User: An aspartate on a loop of my target, an N-acetyltransferase from Chitinophagaceae, sits where two helices of a 76-residue minibinder meet it.

Target: MNFEYLDTPRLRLRVHDKHTYRYAFEQLSGAELEAFFGTGDADALALERRRHEGGMETYRSTFRYFHLIEKASGHVIGSCGFHNWYPEHRRAEIGYALTQEEAKGKGLMREALTRVLQHGFEDLGLERVEALIGADNEPSLALARGAGFVPEGRLRRHWNVAGVLHDSLVFGLLKSEWEEKSRSGTTAAPNRTSKIGHP

Starting binder: MTWREVSDRAIDRLGPHARPLVRRTRDALIARFDGDPDAVLGFLRRLRRQAGFFSNRFGFADVLIAALERYERERR

Backbone model:
């Protein structure tokens, strides 16, 4: 099977769709399958199999996400990508998770998020990416703000977990805002000193 | 050290707005599962799996799972 990849300095981002899932469940087993998904948890693998067997796309929406492969180890350490992707409406929701505790705190998810957003806006034709983030999820809020996401609202009492009601914060990022941030980064504060800000 | 104490350390590192919510959620889970750390861990892992791409909405799950996994490693 030939996989499609995106690259960052420390990561290879392997594209996943219905064809890669078919490959995994038809051709891999045991430790190979665990390595493919970056987890040895039998319940997690069973859920992925159920997703595959039930179909991975809906009538109006699809997905595009990536297993994050750390170049140094060759291991899958998490995922990042788009779900609730409506190509006709040029919008998607972004989600991300690390599966390896030791991978946290190293900026790896920020690195992956930046590349995945670039892919969404430049290659997938997205005009809008959105994120719904638990009000208590401080690392995810920091990632979203650092990537330039704009707060758009608060869904009060959005989830009930063991009798405790949780809010979700709504963030959006428009293609024009992403392009503006990218241009600002390439001009590196030329207004502050005479020797900086040159492309 | 109990898993409540281990999780308190993780919760205490959170900001002042997240801390009370995550502590309340942790306490509600303790009550629901009679203090059984394996039952709480199983619930949190199932919640995160069922959330799938929506896992960003459940930051408390990541915090508490990490604390419970540390607790299990340290007491074996």
């Amino acid at each position: 099977m030939n996989f499609e990849y995106l690259d960052t300095p420390r990561l290879r981002l392997r594209v996943h769709d219905k064809h890669t899932y078919r490959y995994a469940f038809e051709q891999l087993s045991g430790a190979e399958l665990e390595a493919f998904f970056g987890t040895g948890d039998a319940d997690a693998l069973a859920l992925e199999r159920r997703r595959h067997e039930g179909g991975m796309e809906t009538y109006r929406s699809t997905f595009r996400y990536f297993h994050l492969i750390e170049k140094a180890s060759g291991h899958v350490i998490g995922s990042c990508g788009f779900h609730n992707w409506y190509p006709e409406h040029r919008r998607a929701e972004i989600g991300y998770a690390l599966t390896q505790e030791e991978a946290k705190g190293k900026g790896l998810m920020r690195e992956a998020l930046t590349r995945v957003l670039q892919h969404g806006f430049e290659d997938l034709g997205l005009e809008r990416v959105e994120a719904l983030i638990g009000a208590d999820n401080e690392p995810s809020l920091a990632l979203a703000r650092g990537a330039g996401f704009v707060p758009e609202g608060r869904l009060r009492r959005h989830w009930n977990v063991a009798g405790v009601l949780h809010d979700s914060l709504v963030f959006g990022l428009l293609k024009s805002e992403w392009e503006e941030k990218s241009r600002s980064g390439t001009t590196a504060a030329p207004n502050r000193t005479s020797k900086i800000g040159h492309p | 050290m109990t898993w409540r104490e281990v999780s308190d350390r993780a919760i205490d590192r959170l900001g002042p707005h997240a801390r009370p919510l995550v502590r309340r959620t942790r306490d509600a889970l303790i009550a629901r599962f009679d203090g059984d750390p394996d039952a709480v861990l199983g619930f949190l892992r199932r919640l995160r799996r069922q959330a799938g791409f929506f896992s960003n909405r459940f930051g408390f799950a990541d915090v508490l799972i990490a604390a419970l996994e540390r607790y299990e490693r340290e007491r074996r």

How do they fit together?

Expert: That aspartate is target D136, contacted by binder A18, L21 and F60. The binder loop from F53 to F58 lies against the target's strands, while binder R49 pairs with target D41 and D43. All structures and outcomes here are computed, and none has been checked by experiment.

User: Binder loop residue H17 has no steady partner, and S55 grazes target Y96, A97 and N137. What do H17E and S55Q do?

Expert: Predicted affinity increases, and this mutant becomes the working design, the basis for further replacements and comparisons. E17 forms a salt bridge with target R154, and the longer Q55 rests against target A97. Either could contribute.

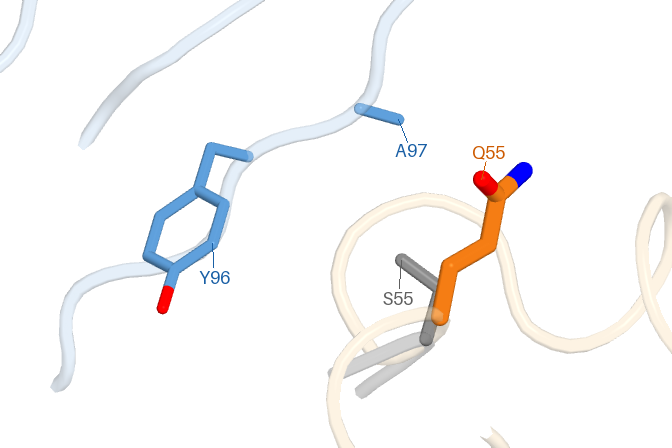
S55Q beside target Y96 and A97, with the old side chain gray, the new one orange and target residues blue. Here and below, any dashes link polar atoms that lie close in one sampled model; the description keeps to bonds found in a majority of the models.

User: Binder F58 lies against target W159, and G59, starting helix 4, brushes target D136 and N137. What about F58Y with G59E?

Expert: The calculation strongly disfavors the pair, so it is dropped. No reliable pose emerges, which leaves repulsion between E59 and target D136 as only a guess.

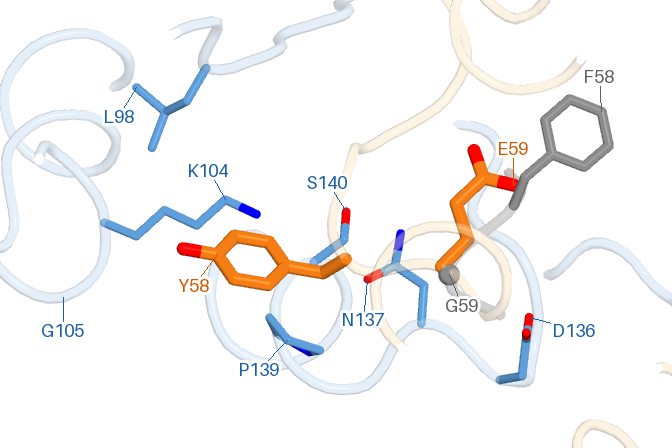
F58Y and G59E, laid onto the earlier design's pose, near target K104, D136, N137 and P139.

User: And L14I with A18G? Binder L14 grazes target E138, while A18 in helix 2 sits against target D136 and E138.

Expert: They are predicted to impair binding and are set aside. Both new residues only skim target D136, and binder L21 loses its packing there. Glycine may remove a useful methyl group and loosen the helix.

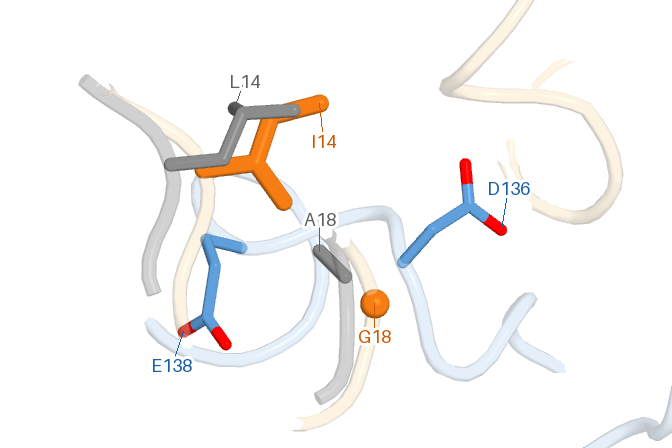
A18G and L14I near target D136 and E138.

User: Binder L21 contacts target D136 and H166, and Q50 in helix 3 contacts target L47. How do L21I and Q50E fare?

Expert: This mutant is favored by the calculation and becomes the working design. I21 keeps both partners and adds target V164; E50 keeps L47 and makes a backbone hydrogen bond to target R51. A better fit for branched isoleucine, or an acid near arginine, might explain it.

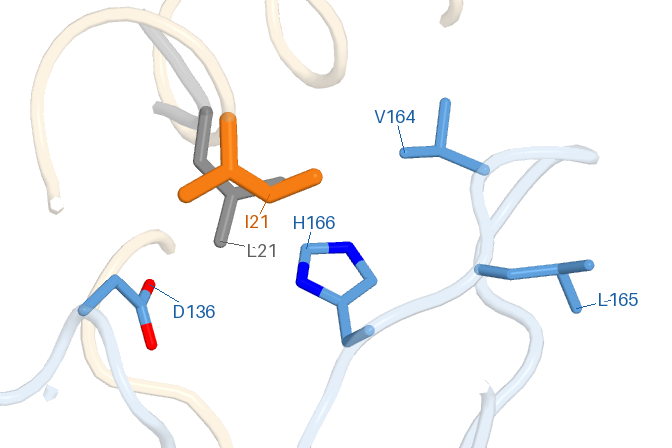
L21I among target D136, V164, L165 and H166.

User: Binder R24 in helix 2 just reaches target V164, and G59 still brushes target D136 and N137. What follows from R24Y and G59L?

Expert: Predicted affinity decreases sharply, and neither is kept. Y24 meets target V164, and L59 covers target D136, N137 and P139, but binder I21 loses its packing and T25 its hydrogen bond with target H166. The added bulk may displace helix 2.

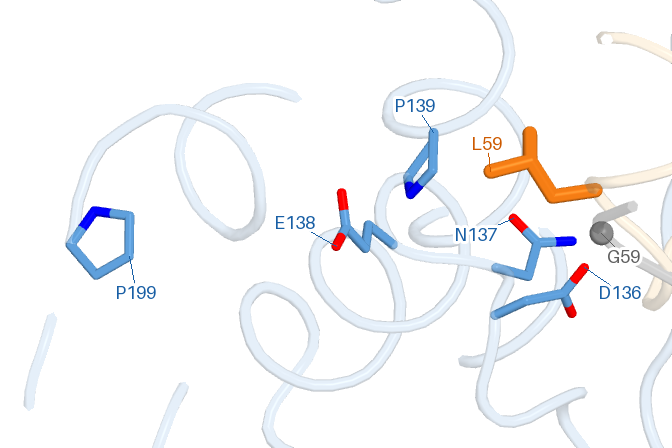
G59L beside target D136, N137, E138 and P139.

User: What about F54Y with the reversal Q55S? Binder F54 rests on target H83, and Q55 now only skims target A97 and N137.

Expert: Predicted affinity is about unchanged, so the working design stands. Y54 retains H83, S55 grazes N137, and binder I21 loses target H166. The hydroxyl seems tolerated and the glutamine dispensable, unless their effects cancel.

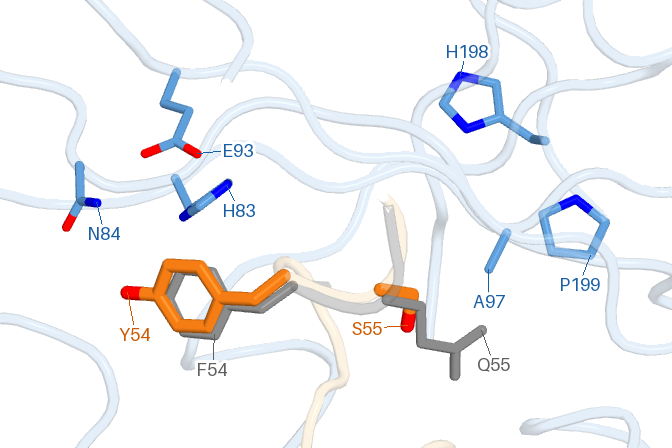
F54Y and Q55S near target H83, N84, E93 and A97.

User: Binder A18 sits against target D136 and E138, and E50 engages target L47 and R51. How does A18I with E50T compare?

Expert: It is disfavored by the calculation and left behind. I18 keeps only D136, T50 keeps only L47, and binder E17 loses its bridge to target R154, although binder R46 gains one to target D43. Isoleucine may be too bulky for alanine's place.

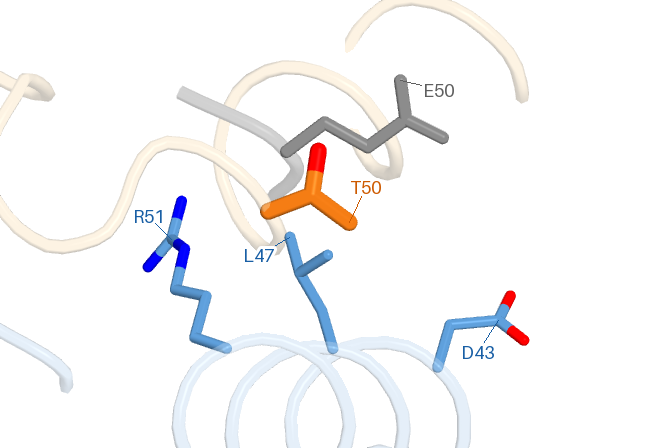
E50T beside target D43, L47 and R51.

User: Consider R32Y and F43L. Binder R32 in helix 2 grazes target A162, and F43 in helix 3 leans on target V161.

Expert: These replacements are predicted to impair binding severely and are discarded. Neither new residue holds a steady contact, and binder V22 loses target D136. Leucine is perhaps too short to reach target V161.

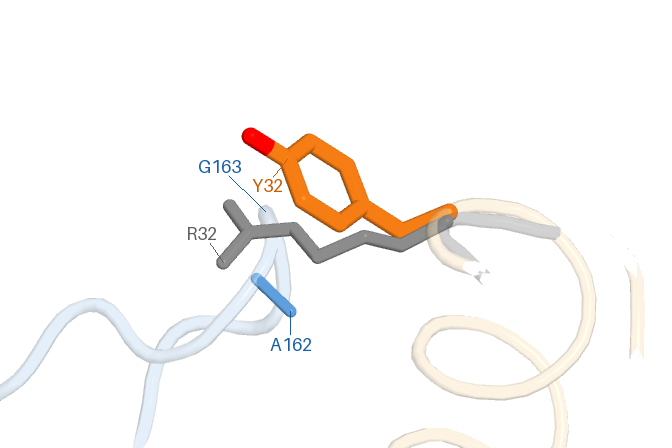
R32Y near target A162 and G163.

User: What if binder E50, at target L47 and R51, and G59, lightly against target D136 and N137, turn aromatic through E50F and G59Y?

Expert: Predicted affinity decreases, so both stay as they were. F50 retains the backbone bond to R51 but loses L47, while Y59 spreads over target D136, N137 and P139. Covering this largely polar loop may cost more than it returns.

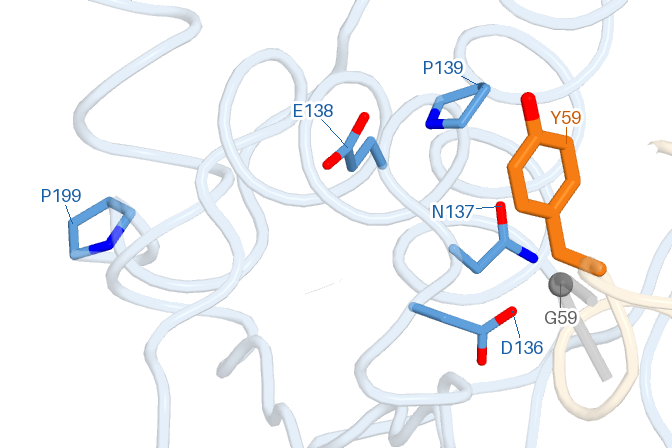
G59Y beside target D136, N137, E138 and P139.

User: Binder E17 pairs with target R154, while A61 in helix 4 has no steady partner. What do E17K and A61G do?

Expert: The calculation disfavors them, and the working design is unchanged. Neither new residue holds onto the target. Reversing the charge removes the salt bridge, and glycine may weaken the helix; their shares cannot be separated.

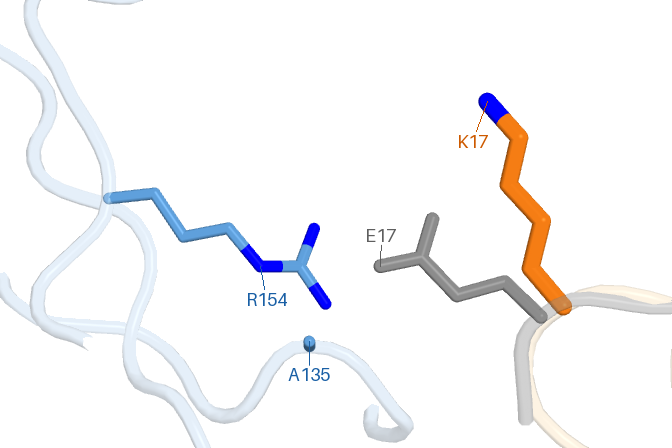
E17K near target A135 and R154.

User: And I21H with R49N? Binder I21 touches target D136, V164 and H166, and R49 in helix 3 bridges to target D41 and D43.

Expert: This mutant is predicted to impair binding and is not adopted. H21 keeps only D136. N49 touches target A44, L47 and R51, but both salt bridges vanish. Lost hydrophobic packing and lost charge pairing are each plausible causes.

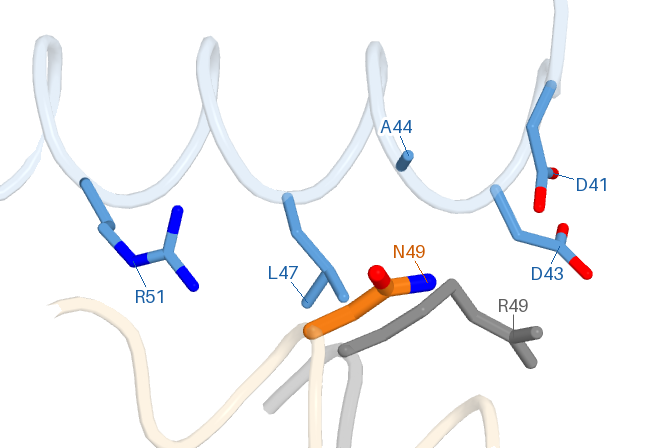
R49N among target D41, D43, A44, L47 and R51.

User: In binder helix 2, A18 meets target D136 and E138, and A28 skims target A162 and V164. What about A18E and A28L?

Expert: There is a large decrease in predicted affinity, so both are dropped. E18 bridges to target R154 and L28 meets target V164, but binder G15 loses its bond to target E138, and binder F43 leaves target V161. Larger side chains may unseat the binder, particularly an acid beside two target acids.

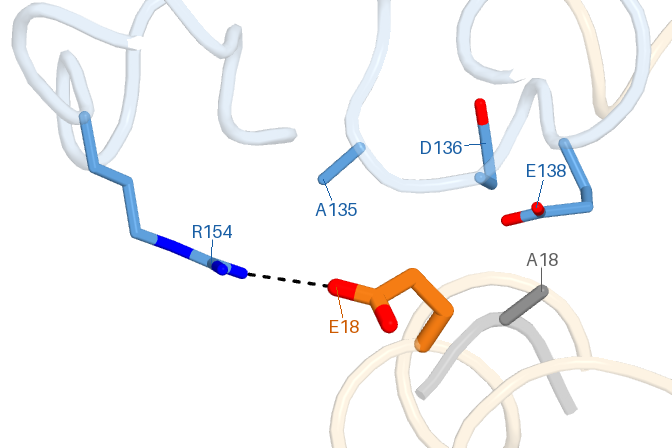
A18E among target A135, D136, E138 and R154.

User: Binder E17 has its bridge to target R154, and loop residue F53 lies on target Y65 and H83. How do E17I and F53L fare?

Expert: They are predicted to improve binding, and both enter the working design. I17 merely grazes target A135, but L53 keeps both partners and adds target S79, C80 and G95. Binder N56 gains hydrogen bonds to target S140 and the Y96 backbone. Leucine probably seats the loop better, outweighing the lost bridge, though its effect is not isolated.

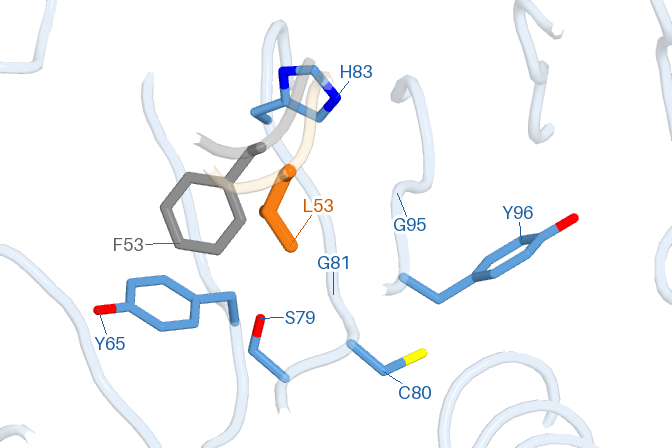
F53L among target Y65, S79, C80, H83 and G95.

User: Binder F43 and F60 both touch target V161; F60 also meets target H166 and bonds through its backbone to D136. What happens with F43E and F60I?

Expert: The pair is disfavored by the calculation and set aside. E43 has no lasting contact, and I60 retains only the backbone bond. The rings apparently cover this patch better than an acid and a shorter, branched side chain.

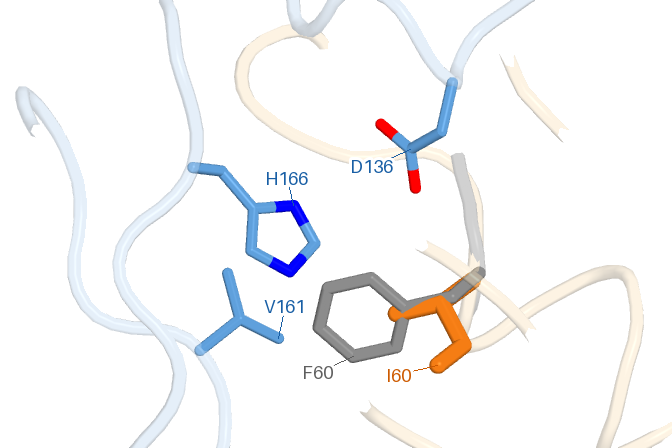
F60I near target D136, V161 and H166.

User: Binder A51 in helix 3 grazes target R51, and G59 now bonds through its backbone to target D136. What about A51W and G59M?

Expert: Predicted affinity decreases steeply, and neither is carried forward. W51 only skims target R51 and V161. M59 lies over target D136, N137 and P139, while binder N56 loses its bonds to target Y96 and S140. Bulk at 59 may disturb the neighboring binder loop.

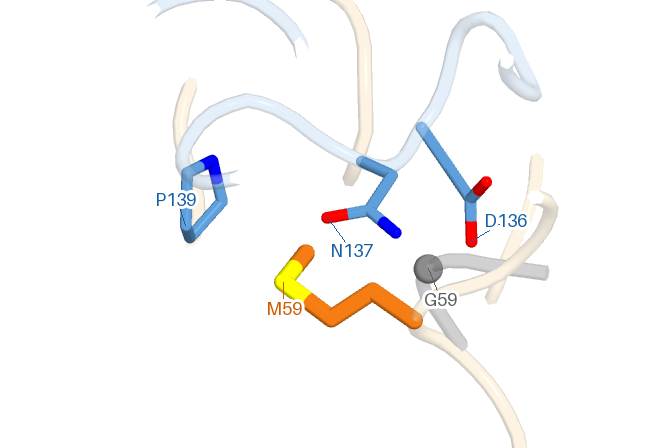
G59M beside target D136, N137 and P139.

User: And R32D with F60M? Binder R32 now rests on target A162, with F60 still against target V161 and H166.

Expert: The calculation disfavors this mutant, leaving the working design in place. D32 hardly reaches A162, M60 keeps V161 but loses H166, and binder R48 approaches the like charge of target K104. Reduced packing and repulsion could both contribute.

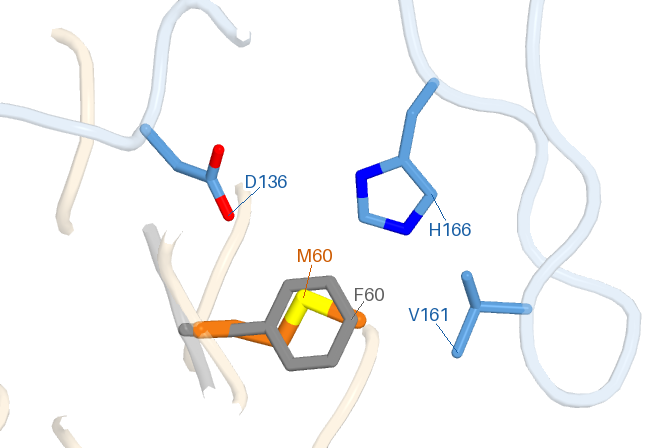
F60M near target D136, V161 and H166.

User: Binder A18 remains against target D136 and E138, and F54 touches target H83 and W159. What do A18K and F54I give?

Expert: They are predicted to impair binding greatly and are not kept. K18 bridges to E138, but binder G15 loses its bond there and binder I21 leaves target A135 and D136. I54 loses H83. Even a complementary charge may not repay crowding at 18, though the missing ring could also matter.

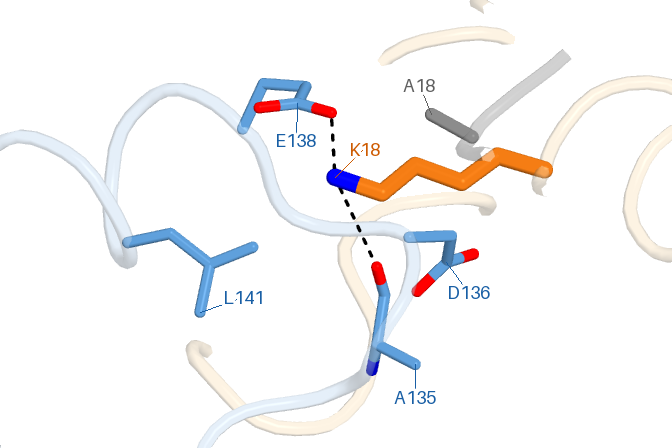
A18K among target A135, D136, E138 and L141.

User: Which design comes out best overall?

Expert: The working design carrying H17I, L21I, Q50E, F53L and S55Q. The calculation strongly favors it over the start, and its interface is predicted with confidence.

Final binder: MTWREVSDRAIDRLGPIARPIVRRTRDALIARFDGDPDAVLGFLRRLRREAGLFQNRFGFADVLIAALERYERERR

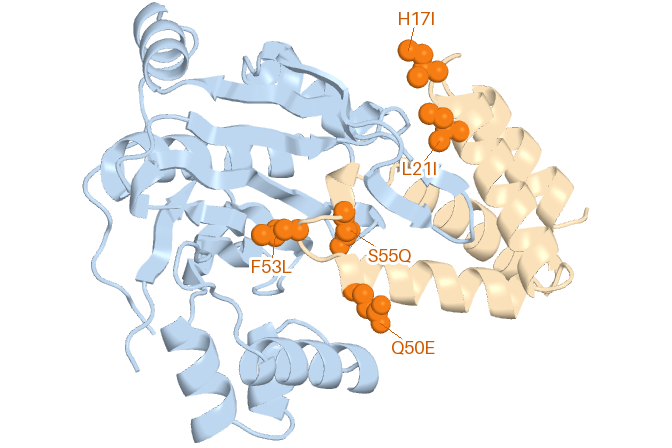
The final complex, with the target pale blue, the binder pale orange and side chains that differ from the start as orange spheres.

User: What does this target want from a binder?

Expert: Replacements came in pairs, so individual preferences are inferences. In the binder's central loop, the predictions favor leucine at 53 against the target's strands and an aromatic ring at 54 on target H83. Binder N56 supplies hydrogen bonds and R57 pairs with target E93, though neither was varied. Phenylalanines at binder 43, 58 and 60 cover the target patch of W159, V161 and H166.

Around that core, the predictions favor isoleucine at binder 21 near target D136, arginine at 49 facing target D41 and D43, and glutamate at 50 beside target L47 and R51. A salt bridge from binder 17 appears optional.

Against the target's D136 loop, they favor small residues: alanine at binder 18 and glycine at 59. They disfavor enlarging either, trimming 18 to glycine, or removing the rings at 43, 54 and 60. A new contact is a poor trade in these models when it disturbs several already in place.